Engineer: The site on this Escherichia coli LysR family transcriptional regulator is largely helical and mixes exposed hydrophobic side chains with charged ones. An antibody Fv has to cover the former while giving the latter polar partners.

The target is: MMKIEPSILPSLAWFALIVRAGSFSIAASEMGITRAALSQNLKSLEERLNTKLIYRTTRNMSLTEEGQRLYEVLVSALGQIDDAL

The starting Fv is: VH: QVQLLESGGKLVKPGGSLRLSCAASGFTYSNFADIWIRQAPGKGLEWISYIYPGTGKAIYADSLMGRFTISRDNAKNSLYLQMNSLRTEDTAVYYCARRGPPVSTSDGPIIKPLHWGQGTLVTVSS VL: DIVMTQSPLSLPVTPGEPASISCRSSQSLDSLLLFTDLEWYLQKPGQSPQLLIYLVSYRFSGVPDRFSGSGSGTDFTLKISRVEAEDAGVYYCMQETYKGITFGGGTKVEIK

A model of the two together, with the target as the first chain:
């Protein structure tokens, strides 16, 4: 039996958009929120999952192994939802 | 400097098998997706397959009917295409490609552009 | 798979004149949750394809502003405002979704 807390779903979508955009600033602009709010939501998601998804150590954004696997699944899931709408 | 180099293309008889390799250099391994694309002589571009680096999930064009298998070796930064039950219509230049690192542009969203190899020619003929 | 249909297949153009290439998908490429991943490539004779336009309408680095892309849904267009000799080659549209990649059949632009 799978246990999913519905409140995590918006944060997963935000994570996918950050990765697709390749930039917190660009993703935040596309979503109509501040970069700080988006960064805080990612940090909160990482805490809830007890795992790091994005390295934020330098000028470039890159994914952890866990982040890469999660992103790949999310692209498929969000794409299927797009197809249904 | 990022480079992709295909190898292994040659003349093979119908029904035969062939394995293509693609060596990547100048990339820091990360969240890159790897791709095989082919182009028959005088024809257009045709996607073959796509492999995700994280999950290792592979996706194939419907037209291949399970005859081709994509794989990668992360330690060697290499991509492979195993081709079985080759037909004359499989004659083509085979390209490997990789969604590259993100590139910033002044006027638009960040893009992970495709980096293409030079291609390797596979000829299937009796 | 999503079928991408390009027209025209061949496009002879006098230098300095405009060119327009159409790409139509077999299903909508609109995305509410992700970006529309529609790209245009130019393949010059003897070369690998090179990126011109990404995400429907954005020019890649170094691409002249005479190239522009537009469209939504199933209909997409690449325009060249004034064709130059170096623009000769075969143009391809490409879509990418979670189900894979498909290319249009190509449009050969020839300089008269």
């Amino acid at each position: 039996m799978m246990k999913i807390e519905p409140s995590i779903l918006p944060s997963l979508a935000w994570f996918a958009l950050i990765v697709r955009a390749g930039s917190f600033s660009i993703a935040a602009s596309e979503m109509g929120i501040t970069r700080a709010a988006l960064s805080q939501n990612l940090k909160s998601l990482e805490e809830r999952l007890n795992t790091k998804l994005i390295y934020r150590t330098t000028r470039n954004m890159s994914l952890t192994e866990e982040g890469q696997r999660l992103y790949e699944v999310l692209v498929s899931a969000l794409g299927q939802i797009d197809d249904a709408l | 400097q990022v480079q992709l180099l295909e190898s292994g293309g040659k003349l093979v008889k119908p029904g035969g098998s062939l394995r293509l390799s693609c060596a990547a250099s100048g990339f820091t391994y990360s969240n890159f997706a790897d791709i095989w694309i082919r182009q028959a002589p005088g024809k257009g571009l045709e996607w073959i397959s796509y492999i995700y680096p994280g999950t290792g999930k592979a996706i194939y064009a419907d037209s291949l009917m399970g005859r081709f298998t994509i794989s990668r070796d992360n330690a060697k930064n290499s991509l492979y295409l195993q081709m079985n039950s080759l037909r004359t219509e499989d004659t083509a230049v085979y390209y490997c490609a990789r969604r590259g690192p993100p590139v910033s542009t002044s006027d638009g969203p960040i893009i992970k552009p495709l980096h293409w190899g030079q291609g390797t020619l596979v000829t299937v003929s009796s | 798979d999503i079928v991408m249909t390009q027209s025209p297949l061949s496009l002879p153009v006098t230098p300095g004149e405009p060119a327009s290439i159409s790409c139509r998908s077999s299903q909508s490429l609109d995305s509410l949750l992700l970006f529309t991943d529609l790209e245009w490539y130019l393949q010059k004779p003897g070369q690998s394809p090179q990126l011109l336009i990404y995400l429907v309408s954005y020019r890649f680095s170094g691409v002249p502003d005479r190239f522009s892309g537009s469209g939504s849904g199933t209909d997409f267009t690449l325009k060249i405002s004034r064709v130059e000799a170096e623009d000769a080659g075969v143009y391809y549209c490409m879509q990418e979704t979670y189900k894979g990649i498909t290319f249009g059949g190509g449009t050969k632009v020839e300089i008269k």

Analyst: Each mutation's effect is inferred from a model's assessment of the interface, so structures and outcomes alike are computed, not measured. Numbering is sequential along each chain. Binder residues carry VH or VL, and unprefixed residues are the target's.

Engineer: What is the expected effect of VH I110V with VL S31R?

Analyst: VH I110 rests against G22, and VL S31 hydrogen-bonds to D82. Little effect is expected, so the start remains the running best. The valine only grazes the target, and the arginine trades the hydrogen bond for packing against D82, which may compensate.

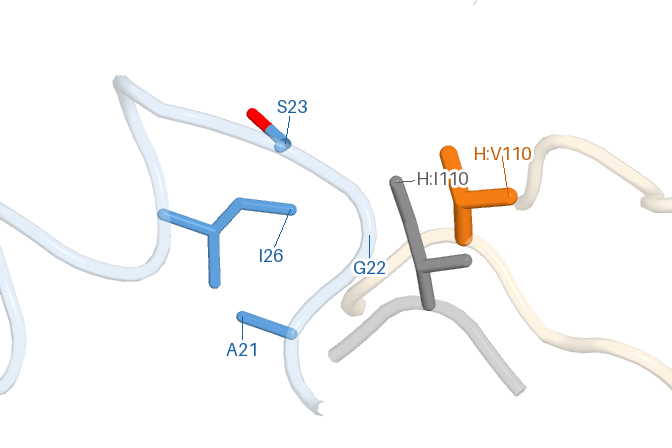
VH I110V near A21, G22 and I26, with the old side chain gray, the new one orange and target residues blue. Throughout, dashed lines are the polar contacts of just the one model drawn; the description keeps to bonds found in a majority of the models.

Engineer: Does VH G54S with VL Y98R improve affinity?

Analyst: VH G54 makes a backbone hydrogen bond to E72, while VL Y98 lies along V75, S76, G79 and Q80 and bonds to D83. Predicted affinity is steady. In a shifted pose, the serine adds R69 and the arginine pairs with D83, but VL K99 and VL D37 lose their salt bridges, perhaps cancelling the gains.

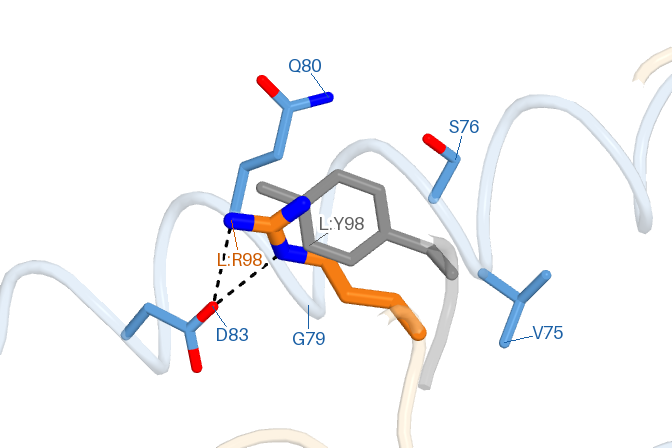
VL Y98R beside G79, Q80 and D83.

Engineer: What is the net effect of VH I110T with VL Y98H?

Analyst: The old residues touch G22 and the helix from V75 to D83, respectively. A net loss is predicted. The threonine makes only glancing contacts, and the histidine keeps the D83 bond but covers just G79. Thinner packing may be responsible.

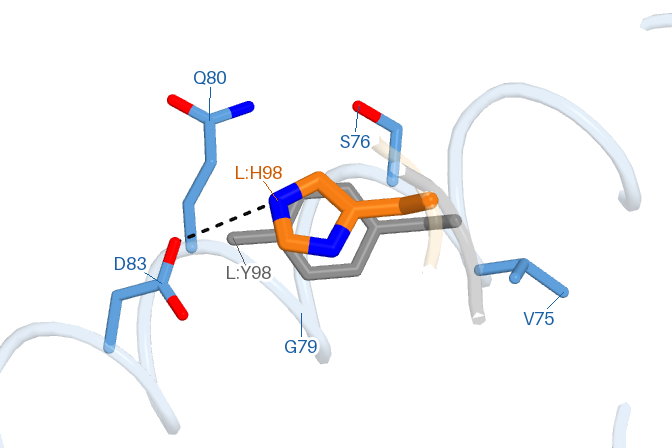
VL Y98H beside S76, G79 and D83.

Engineer: How do VH T55K and VL L32H affect the binder's hold?

Analyst: VH T55 touches R69 and bonds to E72 through backbone and side chain; VL L32 has a backbone bond to D82. The predicted hold is greatly reduced. No reliable pose emerges, so blaming the lost threonine hydroxyl is conjecture.

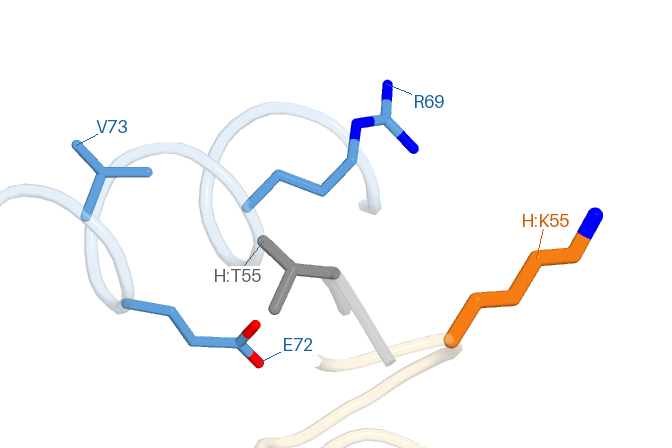
VH T55K near R69, E72 and V73, with the variant laid onto the earlier pose.

Engineer: Consider VH V103I with VH P109G. Does it raise, lower or preserve binding?

Analyst: In CDR-H3, the valine has no steady contact and the proline grazes I26. The pair raises predicted binding and becomes the running best. Both new residues touch only lightly, but the pose shifts: VH N31 bonds to Q68, VH F32 meets L63 and VH D107 bonds to S25, while VL D37 loses its R20 salt bridge. A more flexible loop may permit this resettling.

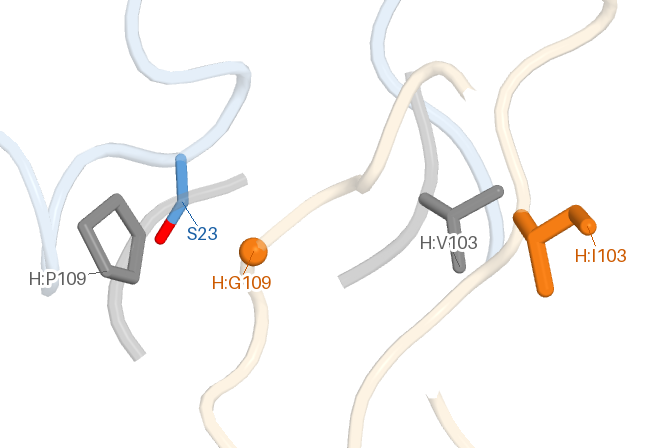
VH P109G and VH V103I with S23, the old binder laid onto the new pose.

Engineer: What is expected from VH P102Q with VL Y58H?

Analyst: VH P102 sits against M61; VL Y58 contacts I26 and E30, hydrogen-bonding to the latter. Essentially no effect is expected, and neither is kept. The glutamine brushes M61, while the histidine retains both I26 and the E30 bond, plausibly standing in for tyrosine.

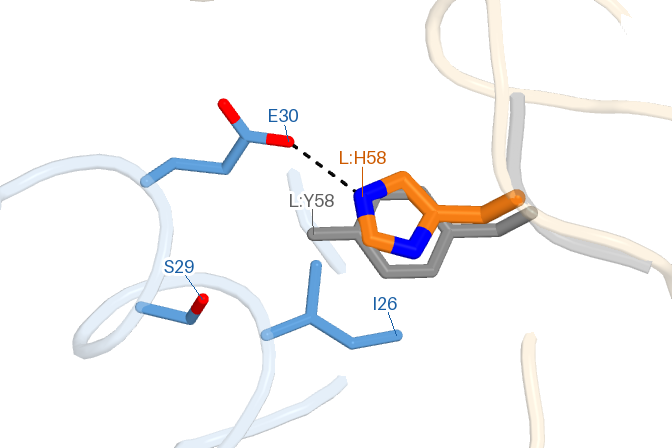
VL Y58H beside I26, S29 and E30.

Engineer: Does VH P102Q with VH T105D improve affinity?

Analyst: The proline contacts M61, and the threonine has no steady partner. Predicted affinity improves, giving a new running best. The glutamine meets N60, and the aspartate forms a salt bridge with R35. Charge pairing is a plausible reason, though the aspartate is not tested alone.

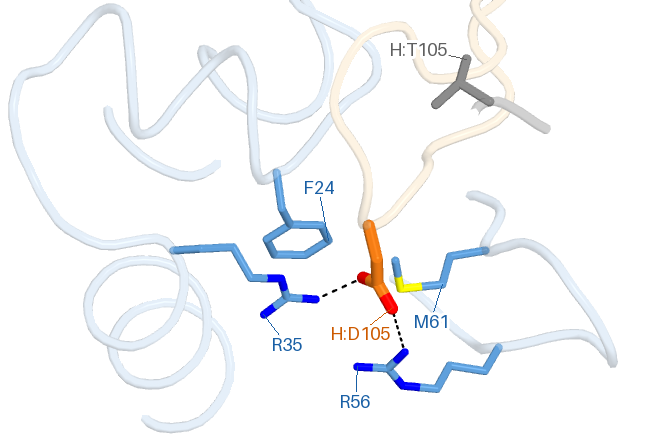
VH T105D near R35, R56 and M61, the old binder laid onto the new pose.

Engineer: What is the net effect of VH P53L with VH G109R?

Analyst: VH P53 leans on Q68, and VH G109 skims I26. The prediction is a net loss. The leucine has a backbone bond to E72 in place of Q68 packing, and the arginine finds no steady partner. Replacing proline and glycine may disturb the loop shapes.

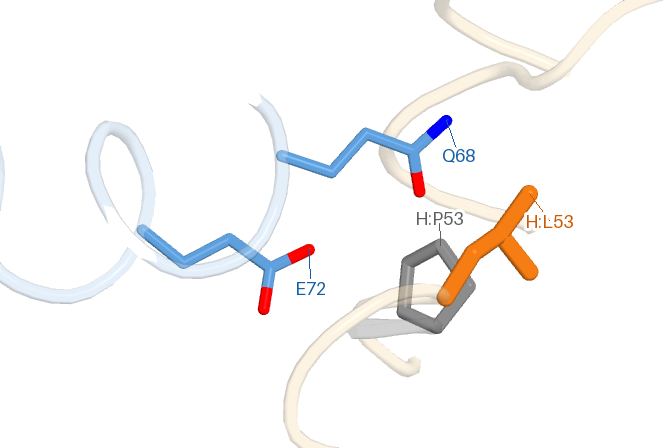
VH P53L beside Q68 and E72.

Engineer: What happens to the hold with VH N31Q, VH F32L, VL L32R and VL F35L?

Analyst: Both VH residues graze Q68. VL L32 bonds to D82, and VL F35 spreads over L17, R20, A21, A27, E30 and M31. The modelled hold becomes firmer, and all four join the running best. VH Q31 makes a backbone bond to Q68, and VH L32 nestles against V19 and Y71. VL R32 keeps D82 and adds L85, while VL L35 retains L17, A21, E30 and a backbone bond to R20. Better hydrophobic fit may explain it, but no single mutation earns the credit.

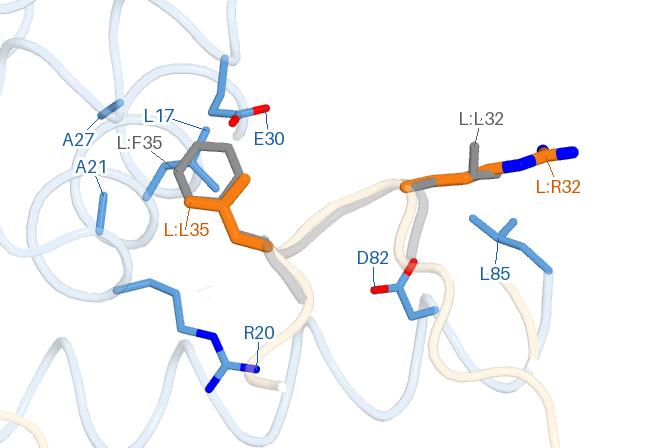
VL F35L and VL L32R with L17, A21, E30, D82 and L85.

Engineer: Consider VH G54Y with VL R32L, VL Y58N and VL Y98H. Which way does binding move?

Analyst: VH G54 bonds to R69 and E72, VL R32 touches D82 and L85, VL Y58 holds I26 and E30, and VL Y98 spans S76 to D83. Predicted binding is lowered. The new tyrosine adds packing, but L85, the E30 bond, S76 and Q80 slip from the mutated VL positions, which probably outweighs it.

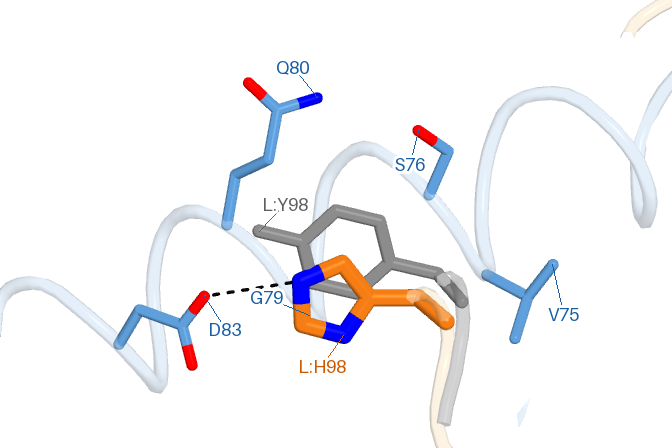
VL Y98H near S76, Q80 and D83.

Engineer: What is the expected effect of VH I110N with VL R32K?

Analyst: The isoleucine now only brushes G22; the arginine contacts D82 and L85. No appreciable effect is expected. Both replacements reproduce those contacts, suggesting that lysine's long chain serves like arginine's.

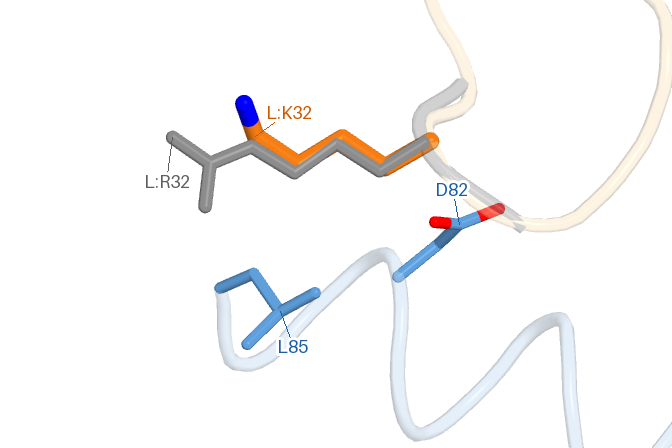
VL R32K beside D82 and L85.

Engineer: Does VH G54Y with VH I110T improve affinity?

Analyst: The glycine has backbone bonds to R69 and E72, and the isoleucine skims G22. Computed affinity is steady. The threonine still skims G22, while the tyrosine keeps the E72 bond and lies across E65, Q68 and R69. Covering this polar surface apparently adds little.

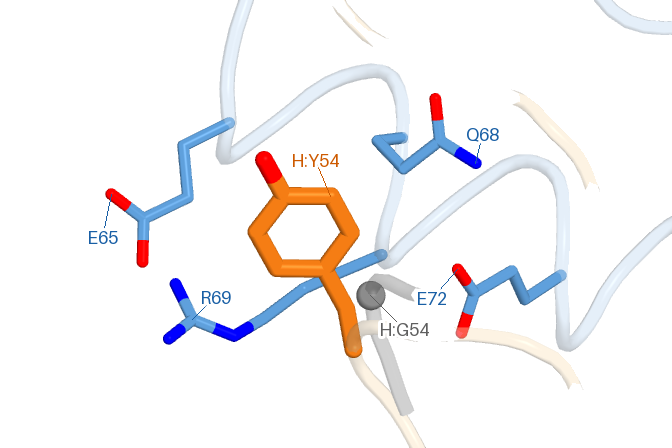
VH G54Y beside E65, Q68, R69 and E72.

Engineer: What is the net effect of VH T55R, VH K57A, VL L34M and VL L35R?

Analyst: VH T55 bonds twice to E72, VH K57 grazes S76, VL L34 covers V75 and L78, and VL L35 covers L17, A21 and E30. A large net loss is predicted. The methionine keeps its contacts and the alanine grazes E72. VH R55 lacks the side-chain bond to E72, and VL R35 pairs with E30 but loses A21. The missing hydroxyl or a charge in a partly hydrophobic patch could be responsible.

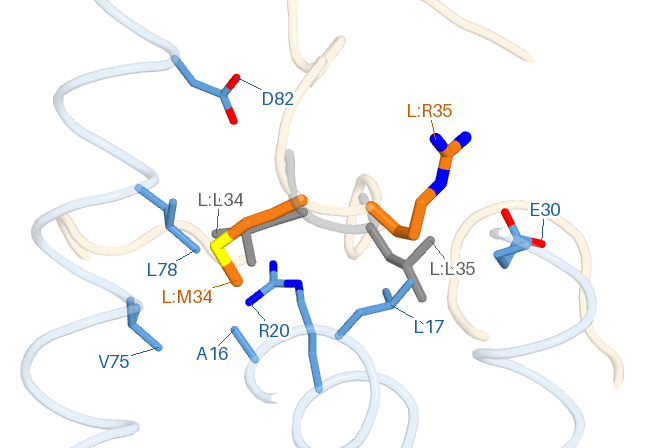
VL L34M and VL L35R with L17, E30, V75 and L78.

Engineer: How does the hold respond to VH S30T, VH Y52D, VH D105L and VL Y58F?

Analyst: VH S30 bonds to the L63 backbone, VH Y52 rests on E72, VH D105 now only grazes R35, R56 and M61, and VL Y58 bonds to E30. The predicted hold is greatly reduced. Both hydrogen bonds vanish, the aspartate faces E72's like charge, and the leucine hardly touches. The pose shifts, and VH Q31 and VH L32 lose their contacts, so several costs probably accumulate.

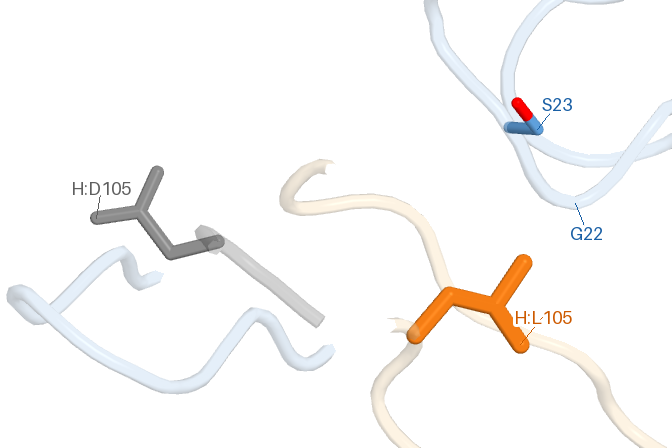
VH D105L near G22 and S23, the old binder laid onto the new pose.

Engineer: Consider VH Y52E with VL D37K. Is binding raised, lowered or preserved?

Analyst: The tyrosine contacts E72, and the aspartate brushes R20. Predicted binding is preserved. The lysine lies against R20 and the glutamate against E72, while VH Q31 and VH L32 again lose their contacts. The contacts don't explain this tolerance.

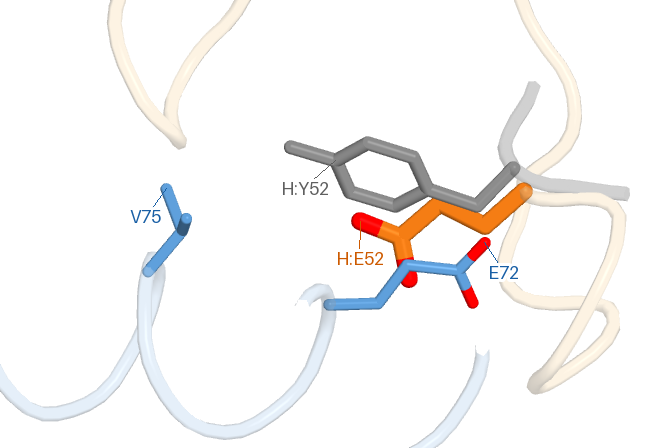
VH Y52E beside E72 and V75.

Engineer: What is expected from VH G54Y with VL K99R?

Analyst: The glycine bonds to R69 and E72; the lysine forms a salt bridge with D83. Binding is expected to stay about level. The tyrosine covers the same polar surface as before, and the arginine keeps the bridge, so either cation seems adequate.

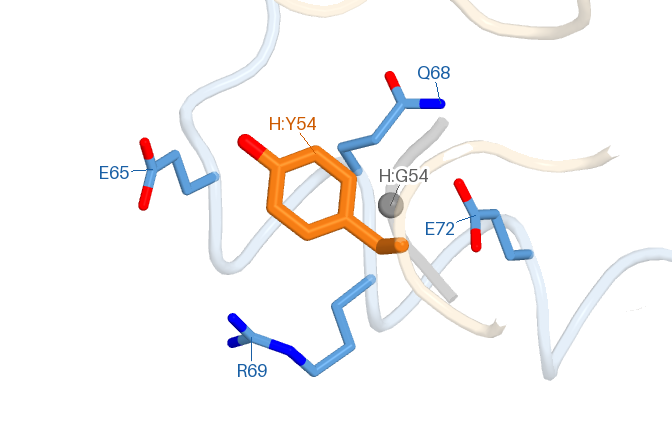
VH G54Y near E65, R69 and E72.

Engineer: Does VH Q31T with VH Y52N improve affinity?

Analyst: The glutamine has a backbone bond to Q68, and the tyrosine rests on E72. Predicted affinity drops. Both contacts survive, leaving the cause unclear; losing the ring is an incomplete explanation, since glutamate is tolerated there.

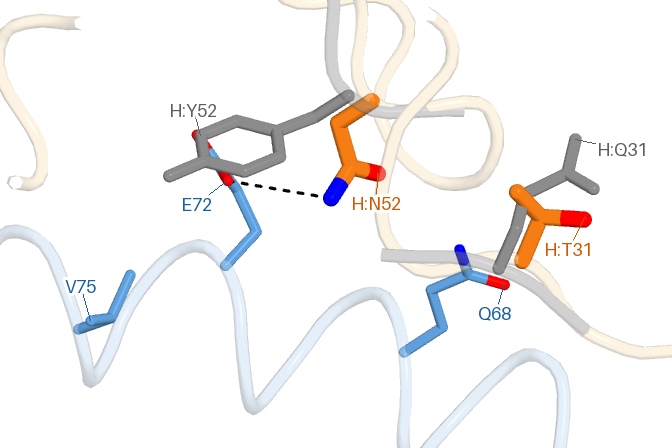
VH Y52N and VH Q31T with Q68, E72 and V75.

Engineer: What is the net effect of VH G54Y, VH I111A, VL D37K and VL Y98H?

Analyst: VH G54 bonds to R69 and E72, VH I111 grazes G22, VL D37 grazes R20, and VL Y98 spans S76 to D83. No net effect is predicted. The alanine loses contact, the lysine sits by R20's like charge, and the histidine keeps only G79 and D83. Gains may compensate: the tyrosine meets E65, VH K57 bonds to S76, and VH I103 reaches I54 and L63.

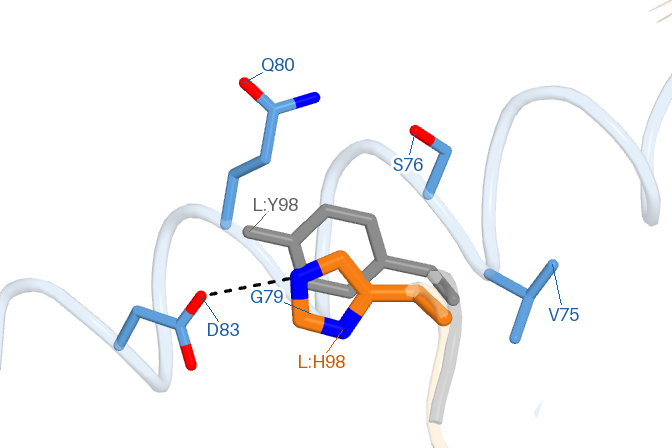
VL Y98H near G79, Q80 and D83.

Engineer: Which design is best overall?

Analyst: It carries VH N31Q, VH F32L, VH P102Q, VH V103I, VH T105D, VH P109G, VL L32R and VL F35L. Its predicted binding is far better than the start's, with a confidently modelled interface.

Its sequence is: VH: QVQLLESGGKLVKPGGSLRLSCAASGFTYSQLADIWIRQAPGKGLEWISYIYPGTGKAIYADSLMGRFTISRDNAKNSLYLQMNSLRTEDTAVYYCARRGPQISDSDGGIIKPLHWGQGTLVTVSS VL: DIVMTQSPLSLPVTPGEPASISCRSSQSLDSRLLLTDLEWYLQKPGQSPQLLIYLVSYRFSGVPDRFSGSGSGTDFTLKISRVEAEDAGVYYCMQETYKGITFGGGTKVEIK

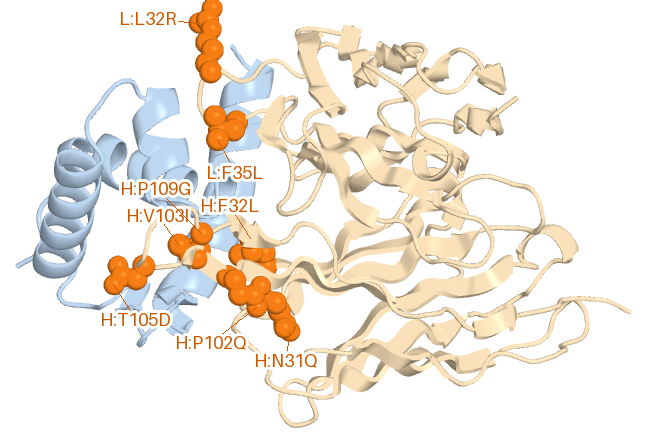
The final complex, target pale blue and binder pale orange, with side chains that differ from the start as orange spheres.

Engineer: What does this target want from a binder?

Analyst: The predictions favor polar partners for its carboxylates: VH T55 for E72, VL S31 for D82, VL Y98 and a cation at VL 99 for D83, and a hydrogen-bonding ring at VL 58 for E30. Leucines suit the hydrophobic patches, with VH L32 on V19 and Y71, VL L33 and VL L34 around L78, and VL L35 on L17 and A21. The favored CDR-H3 has glycine at VH 109, VH I103 against M61, and acidic residues near R35, where VH D107 makes the final salt bridge.

Extra bulk at VH 54 and swaps at VH 110 bring no predicted gain. The predictions disfavor long cations at VH 55, arginine at VL 35 or VH 109, and losing the hydrogen bond at VL 58, although each warning rests on variants with several mutations.